Student: What surface does the binder cover on this PilZ domain-containing protein from Sphingomonadaceae? I have the two sequences.

Target: MASRWRRRRVCELRAEGMAQMVALRDISGSGARLDTRHPPALGAQVELRHPHAGSIIARVSEIGEGEIRISFDRQEGSVAFALGAIAADMTRD

Starting minibinder: SESSDEALIYVARRIKREMKRFKAQIKKLSPDEREEYMDNFKRIAKVLPDFITNFPISPEIKSLIEEILSDVPELIKALEKLDDDDDDD

Here is the predicted structure of the unmutated complex.
């Protein structure tokens, strides 16, 4: 049925001295969309840790209903993180 | 930068290996697996072109990404054709 729209990797988001588990809903070289019920402040610096793609520093760029967007600096590290997340999603464990 | 390049090369090659596995297994895929691969290929087609034009990546990594992108349209069409041919009633 619609199992693909629920297939998201759980990541750790570190912000404001706290850590929470979030769902990674979308990824690009410039940012990510995350599901969370405890959004950090708009503009806050965060660290997103993916179990297979490593970690990346980002900033909260949008806060929505149950969801945030975070932005990355355009750098080789953001390409590596995004490719790593895509590769992990393709791998059938 | 050298260790970043190695990580990027490794990841890009892993994507290529998964695409080869898809080609070898396409006739055996369940409908759910077909949807997952379609979603993966569409995400690749959406995300990876931006890396070539807007990010500081080496020519080697750019070439690997271009190879991945060149295969994606064919793979999407193969999945679409399989859905059309999967009309068993």

Tutor: Mainly a hydrophobic helical face, including the target's V79, L83, I86, A87 and M90, bordered by polar and charged residues. The binder lays its first two helices across it. Nothing here is measured in a lab: the structures are predicted, and each outcome reflects how the prediction rates the interface. Each variant is compared with the parent sequence, the best design up to that point.

Student: What happens with the binder mutations D to S at position 32, E to P at 35 and R to Q at 43?

Tutor: The variant scores far below the parent sequence and has no reliable placement. All three sit in helix 2, where only R43 makes a firm contact, against the target's I86. Losing that could matter, as could proline's tendency to break helices.

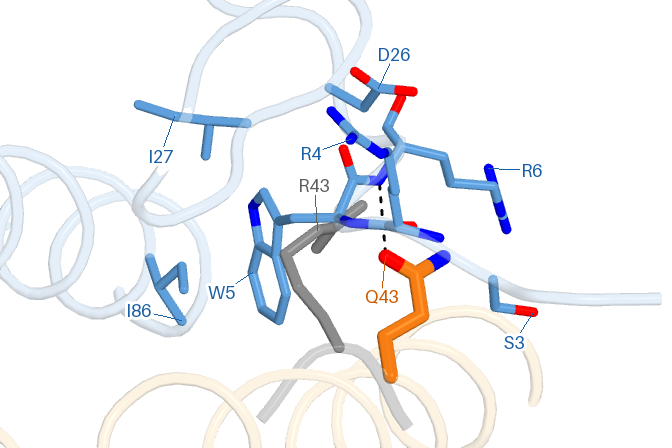
R to Q at 43 near the target's W5, D26 and I86, with the old side chain gray, the new one orange and target residues blue. In every panel, a dashed line is a polar contact in that particular model; the text goes by what most predictions agree on, which may be fewer bonds.

Student: How about E to Q at 35, D to E at 50 and F to L at 55?

Tutor: Together they score below the parent sequence. Position 35 loses a marginal contact, E50 gains a hydrogen bond to the target's G29 backbone, and loop residue L55 touches V79 as well as Q75. These contacts don't explain the drop.

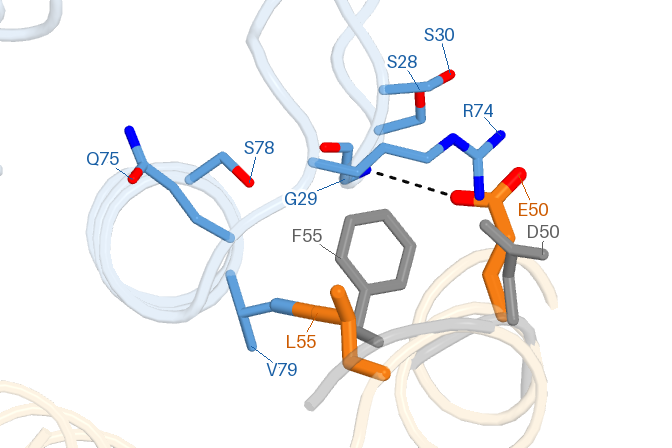
F to L at 55 and D to E at 50, with the target's G29, Q75 and V79.

Student: And I to S at 44 alone?

Tutor: That scores far below. I44, in helix 2, rests against the target's I86 and M90, while serine reaches only M90. Several helix 1 contacts also go, though others form. A small polar group probably fills this greasy site poorly.

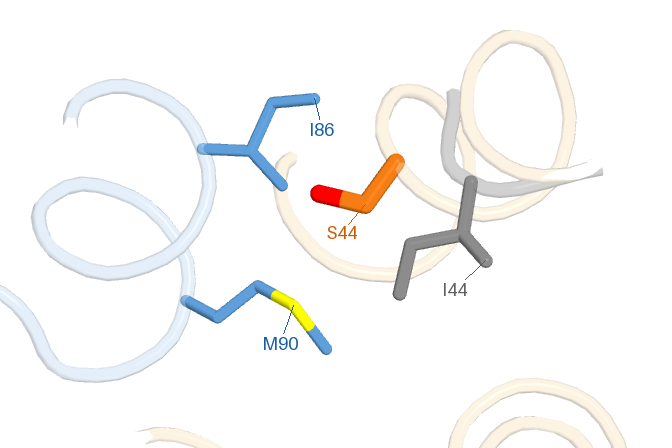
I to S at 44 beside the target's I86 and M90.

Student: What about E to D at 36, Y to F at 37 and I to E at 44?

Tutor: The combination scores below the parent sequence. The binder shifts, D36 forms a salt bridge with the target's R6 in place of R92, and F37 meets W5. E44 leaves I86 and brings negative charge near D89, a plausible cost, though not an isolated one.

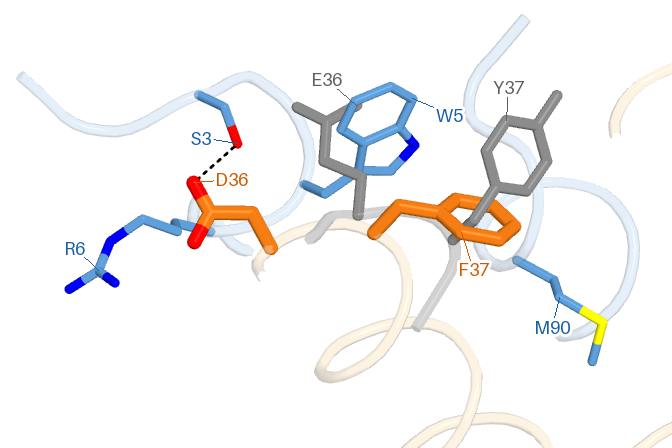
E to D at 36 and Y to F at 37 near the target's W5 and R6, with the old binder overlaid on the new pose.

Student: Does V to A at 47 make a difference?

Tutor: It scores far below, with no dependable pose. V47, in helix 2, sits against S28 on a target strand. Alanine may be too small to support that contact.

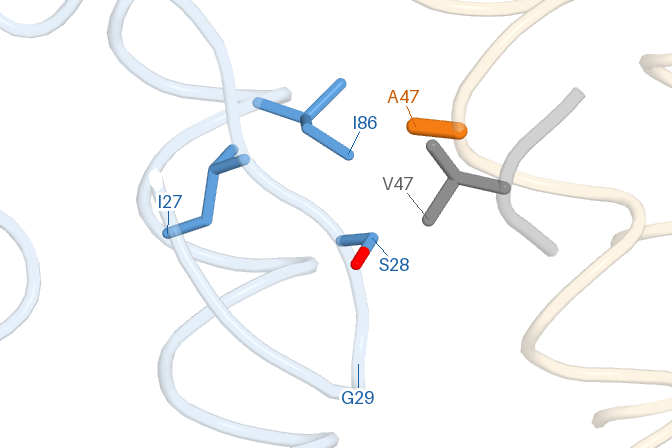
V to A at 47 near the target's I27, S28 and G29.

Student: Suppose we take D to E at 39, N to Q at 40 and F to W at 55.

Tutor: The score falls far below the parent's, and the placement becomes uncertain. D39 only grazes the target and F55 rests on Q75, while N40, in helix 2, hydrogen-bonds to D89 and touches M90. A longer amide might spoil that bond, but all three mutations are suspects.

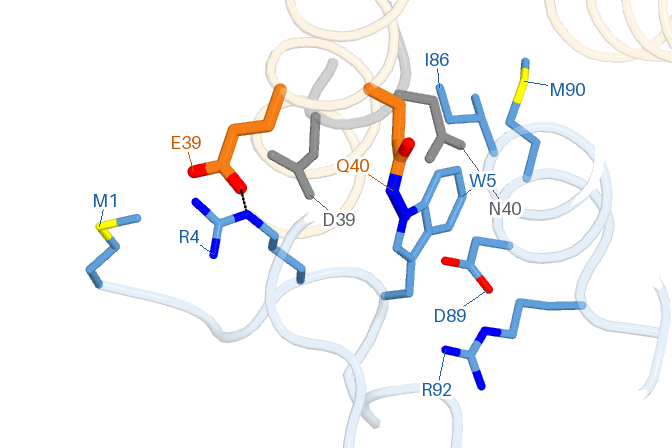
N to Q at 40 and D to E at 39, with the target's R4, D89 and M90.

Student: What does E to F at 36 do?

Tutor: It scores far below. Glutamate touches the target's R7 and pairs with R92. Phenylalanine finds W5 and M90 instead, and the binder's N40 loses its bond to D89. Hydrophobic contact apparently cannot replace those polar links.

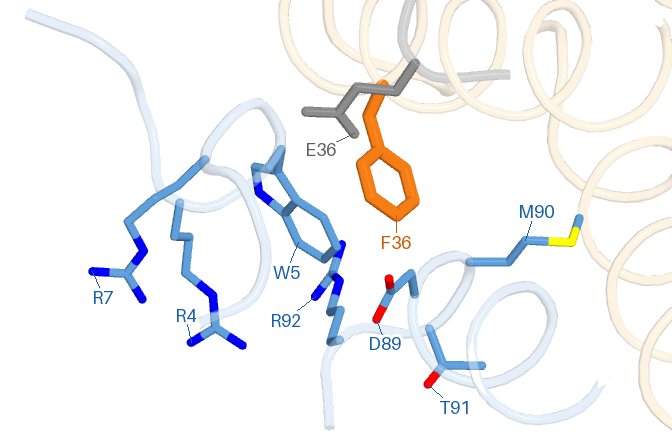
E to F at 36 among the target's W5, R7, M90 and R92.

Student: And E to K at 18?

Tutor: This variant scores below the parent sequence. E18, in helix 1, lies against the target's M90 and T91. Lysine keeps M90 and hydrogen-bonds to the backbone of A87 and M90, but the binder's S4 and R14 lose contacts. The new bonds may come at the cost of how the helix sits.

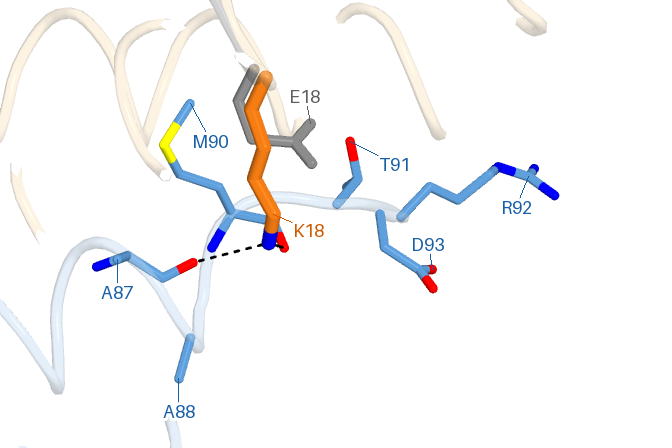
E to K at 18 beside the target's A87, M90 and T91.

Student: How do N to R at 40, V to S at 47 and D to W at 50 fare?

Tutor: They score far below, without a trustworthy pose. D50 has no steady partner, but N40 contacts the target's D89 and M90, and V47 contacts S28. Shrinking 47 is harmful by itself with alanine, so serine may contribute here.

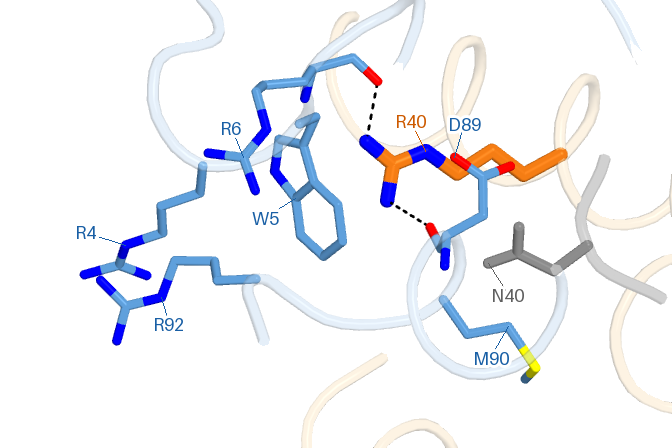
N to R at 40 near the target's W5, D89 and M90.

Student: What about E to M at 18?

Tutor: Methionine scores far below, and the binder cannot be placed with confidence. A flexible hydrophobic chain seems a reasonable neighbour for the target's M90, so glutamate's old contacts with M90 and T91 don't explain so large a drop.

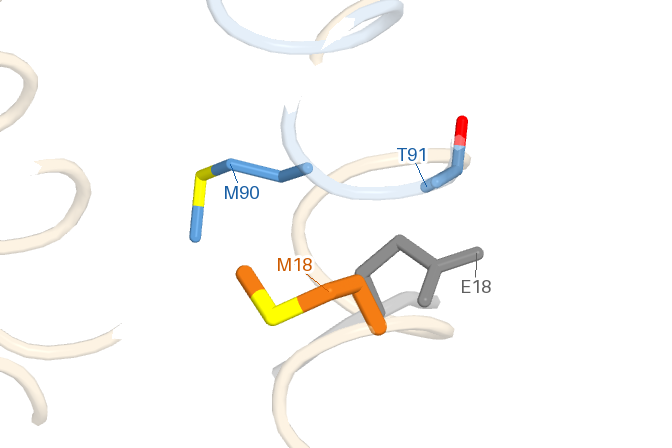
E to M at 18 next to the target's M90 and T91.

Student: What comes of L to M at 8, E to D at 36 and F to Y at 51?

Tutor: This variant scores above the parent sequence and takes its place. In helix 1, M8 keeps the target's V79 and A80 and adds L83. In helix 2, D36 trades R7 and R92 for a salt bridge with R6, while Y51 stays on V79. Fuller packing or the new charge pairing could help, but no mutation can be credited separately.

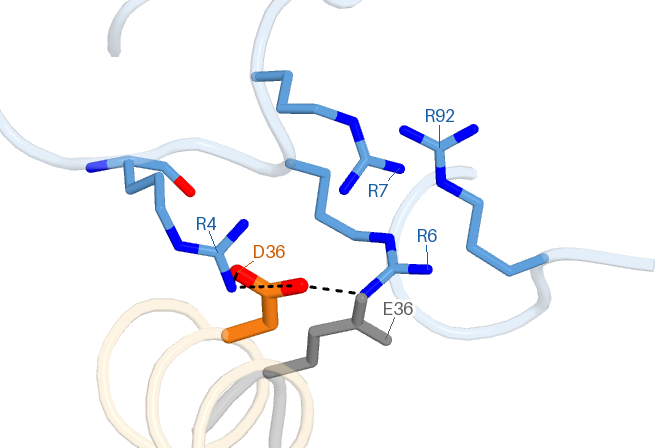
E to D at 36 with the target's R6, R7 and R92.

Student: From that parent, what about D to E at 36, N to D at 40 and L to F at 48?

Tutor: The result scores far below. E36 still pairs with the target's R6, and F48, in helix 2, still touches L83. D40 keeps I86 and M90, but replaces the hydrogen bond to D89 with two neighbouring negative charges. That repulsion is my leading suspect.

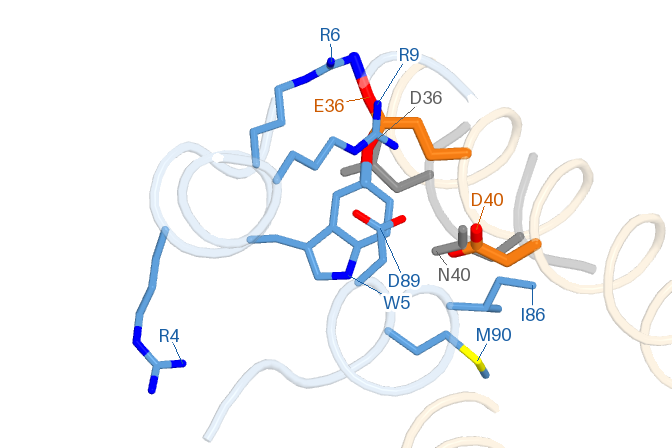
N to D at 40 and D to E at 36, with the target's R6, I86 and D89.

Student: And V to T at 11?

Tutor: It scores about level, so the parent stays. This helix 1 position keeps the target's L83 and loses G84. Threonine's similar branched shape may be sufficient.

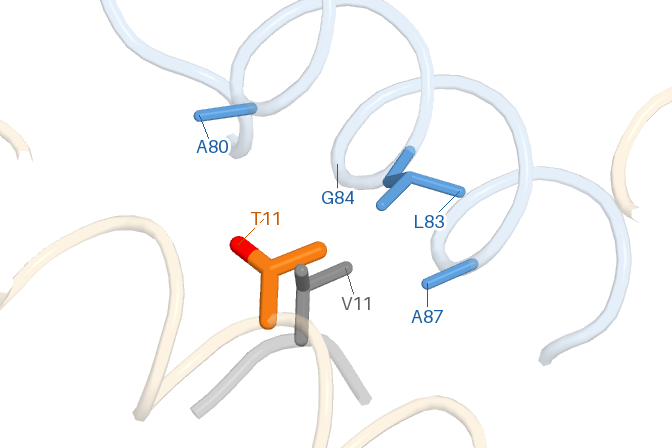
V to T at 11 facing the target's L83 and G84.

Student: How does R to Q at 14 compare?

Tutor: There is little change, and it isn't kept. From helix 1, both side chains touch the target's A87 and hydrogen-bond to T91, suggesting that the positive charge is dispensable.

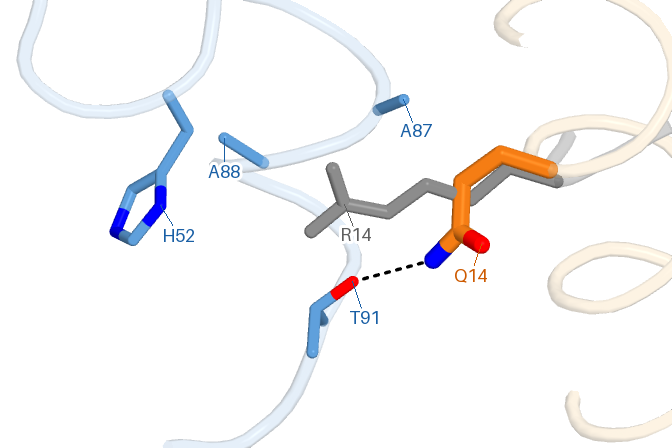
R to Q at 14 near the target's A87 and T91.

Student: What about R to Q at 43 by itself?

Tutor: That scores far below. In this parent, R43 lies against the target's W5 and I86 and forms a salt bridge with D26. Glutamine retains only I86, which the binder's N40 stops touching. Arginine's reach and charge both seem useful here.

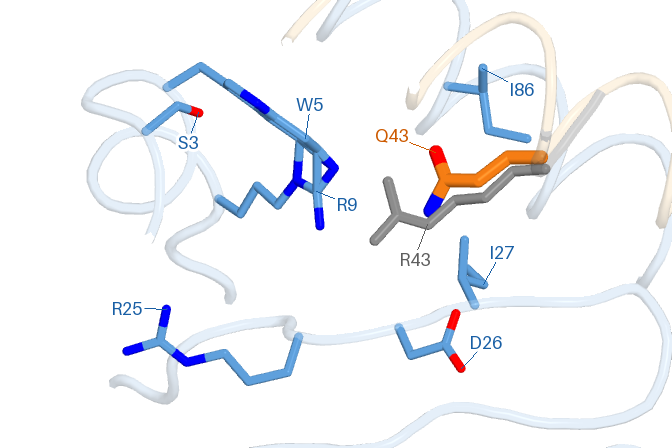
R to Q at 43 with the target's W5, D26 and I86.

Student: And V to H at 47?

Tutor: Histidine scores far below and leaves the pose unresolved. Valine touches the target's S28 and L83 in this parent. Since both alanine and a larger, more polar ring do badly, the site probably needs a close hydrophobic fit.

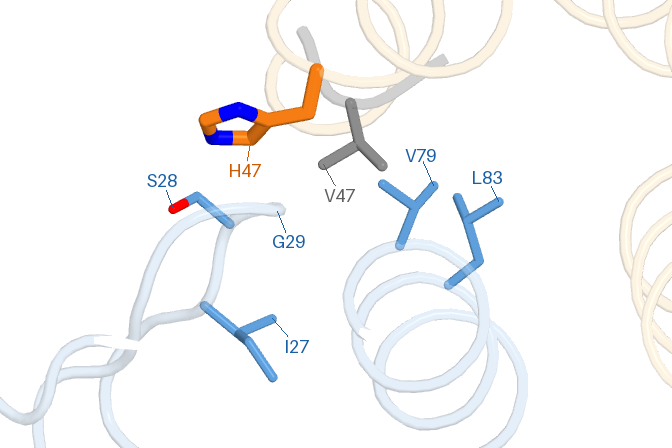
V to H at 47 near the target's S28 and L83, with the variant overlaid on the earlier pose.

Student: What does E to L at 18 give?

Tutor: It scores above, becoming the new parent sequence. Leucine gives up the hydrogen bond to the target's T91 and nestles against A87 and M90. Elsewhere, the binder's V11 gains A80, and D32 and E35 engage R6. Given methionine's result in the earlier parent, I suspect leucine's branched shape matters beyond simple hydrophobicity.

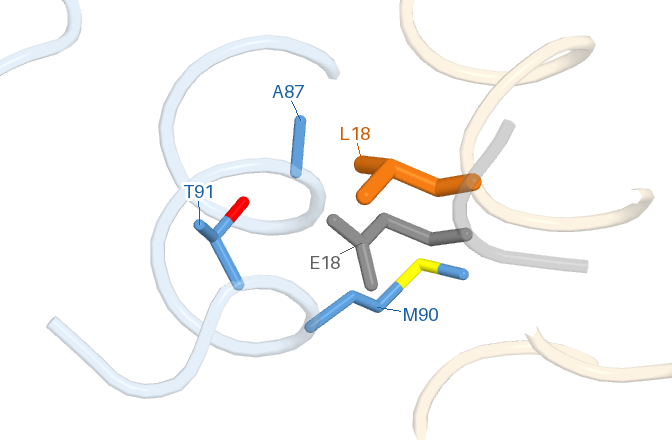
E to L at 18 beside the target's A87, M90 and T91.

Student: How about S to P at 1, S to D at 4 and F to I at 55?

Tutor: These score below the parent sequence. P1 has no steady contact, and I55 preserves contacts with the target's Q75 and E76. D4 puts an acid beside E76, which may be unfavorable, and the binder's E35 loses its packing against R6.

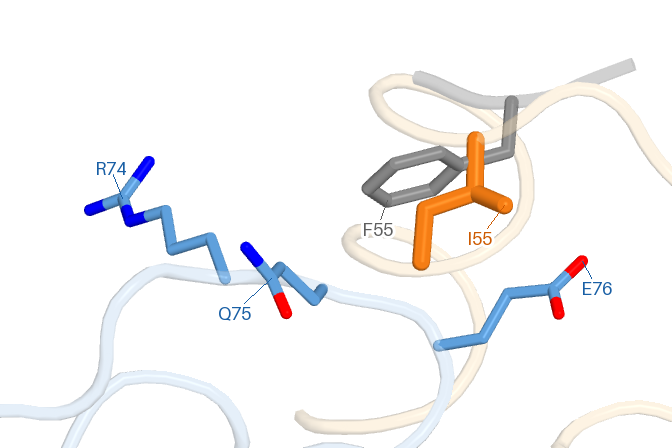
F to I at 55 near the target's Q75 and E76.

Student: And I to V at 57?

Tutor: The score is essentially unchanged, and isoleucine stays. Neither residue steadily touches the target from this loop position, although the binder's V11 loses A80.

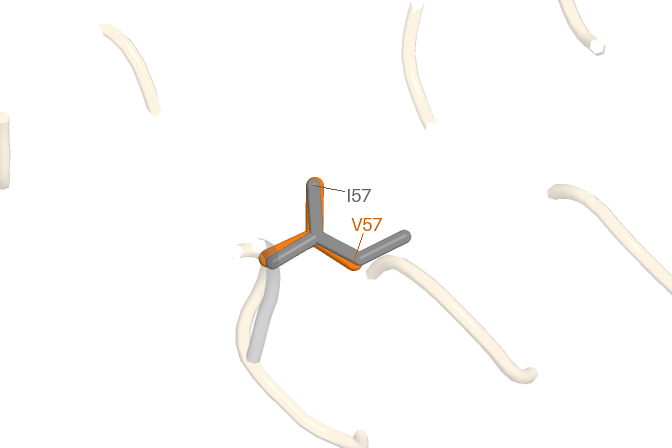
I to V at 57, with no target residue close enough to draw.

Student: Which design comes out best overall?

Tutor: The one carrying L to M at 8, E to L at 18, E to D at 36 and F to Y at 51. It scores far above the start, with a confidently predicted interface.

Final sequence: SESSDEAMIYVARRIKRLMKRFKAQIKKLSPDEREDYMDNFKRIAKVLPDYITNFPISPEIKSLIEEILSDVPELIKALEKLDDDDDDD

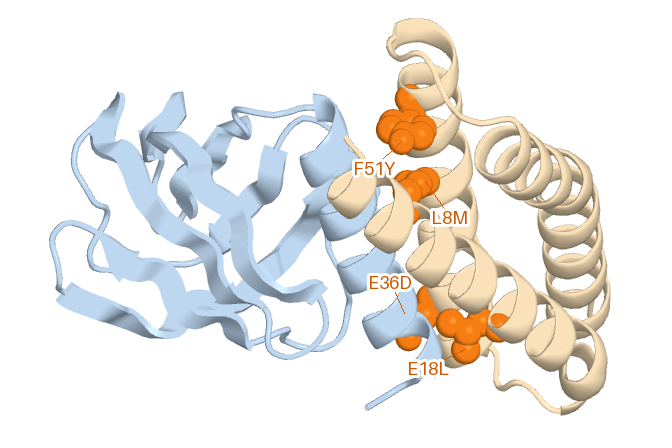
The final complex, with the target pale blue, the binder pale orange and the changed side chains as orange spheres.

Student: So what does this target want from a binder?

Tutor: The predictions favor close hydrophobic packing along its helical face, from the binder's M8, L18, I44, V47, L48 and Y51. Single mutations give the clearest support to leucine at 18, isoleucine at 44 and valine at 47.

Around that core, they favor arginine at 43 to reach the target's D26 and W5, and an acid at 36 near R6 and R92. Asparagine at 40 suits D89, though its replacements all come with other mutations. The binder's positions 11, 14 and 57 tolerate the modest changes tried.

The predictions argue against serine at 44, alanine or histidine at 47, lysine or methionine at 18, and removing the charge at 36 or 43. More tentatively, they disfavor acids beside the target's D89 or E76.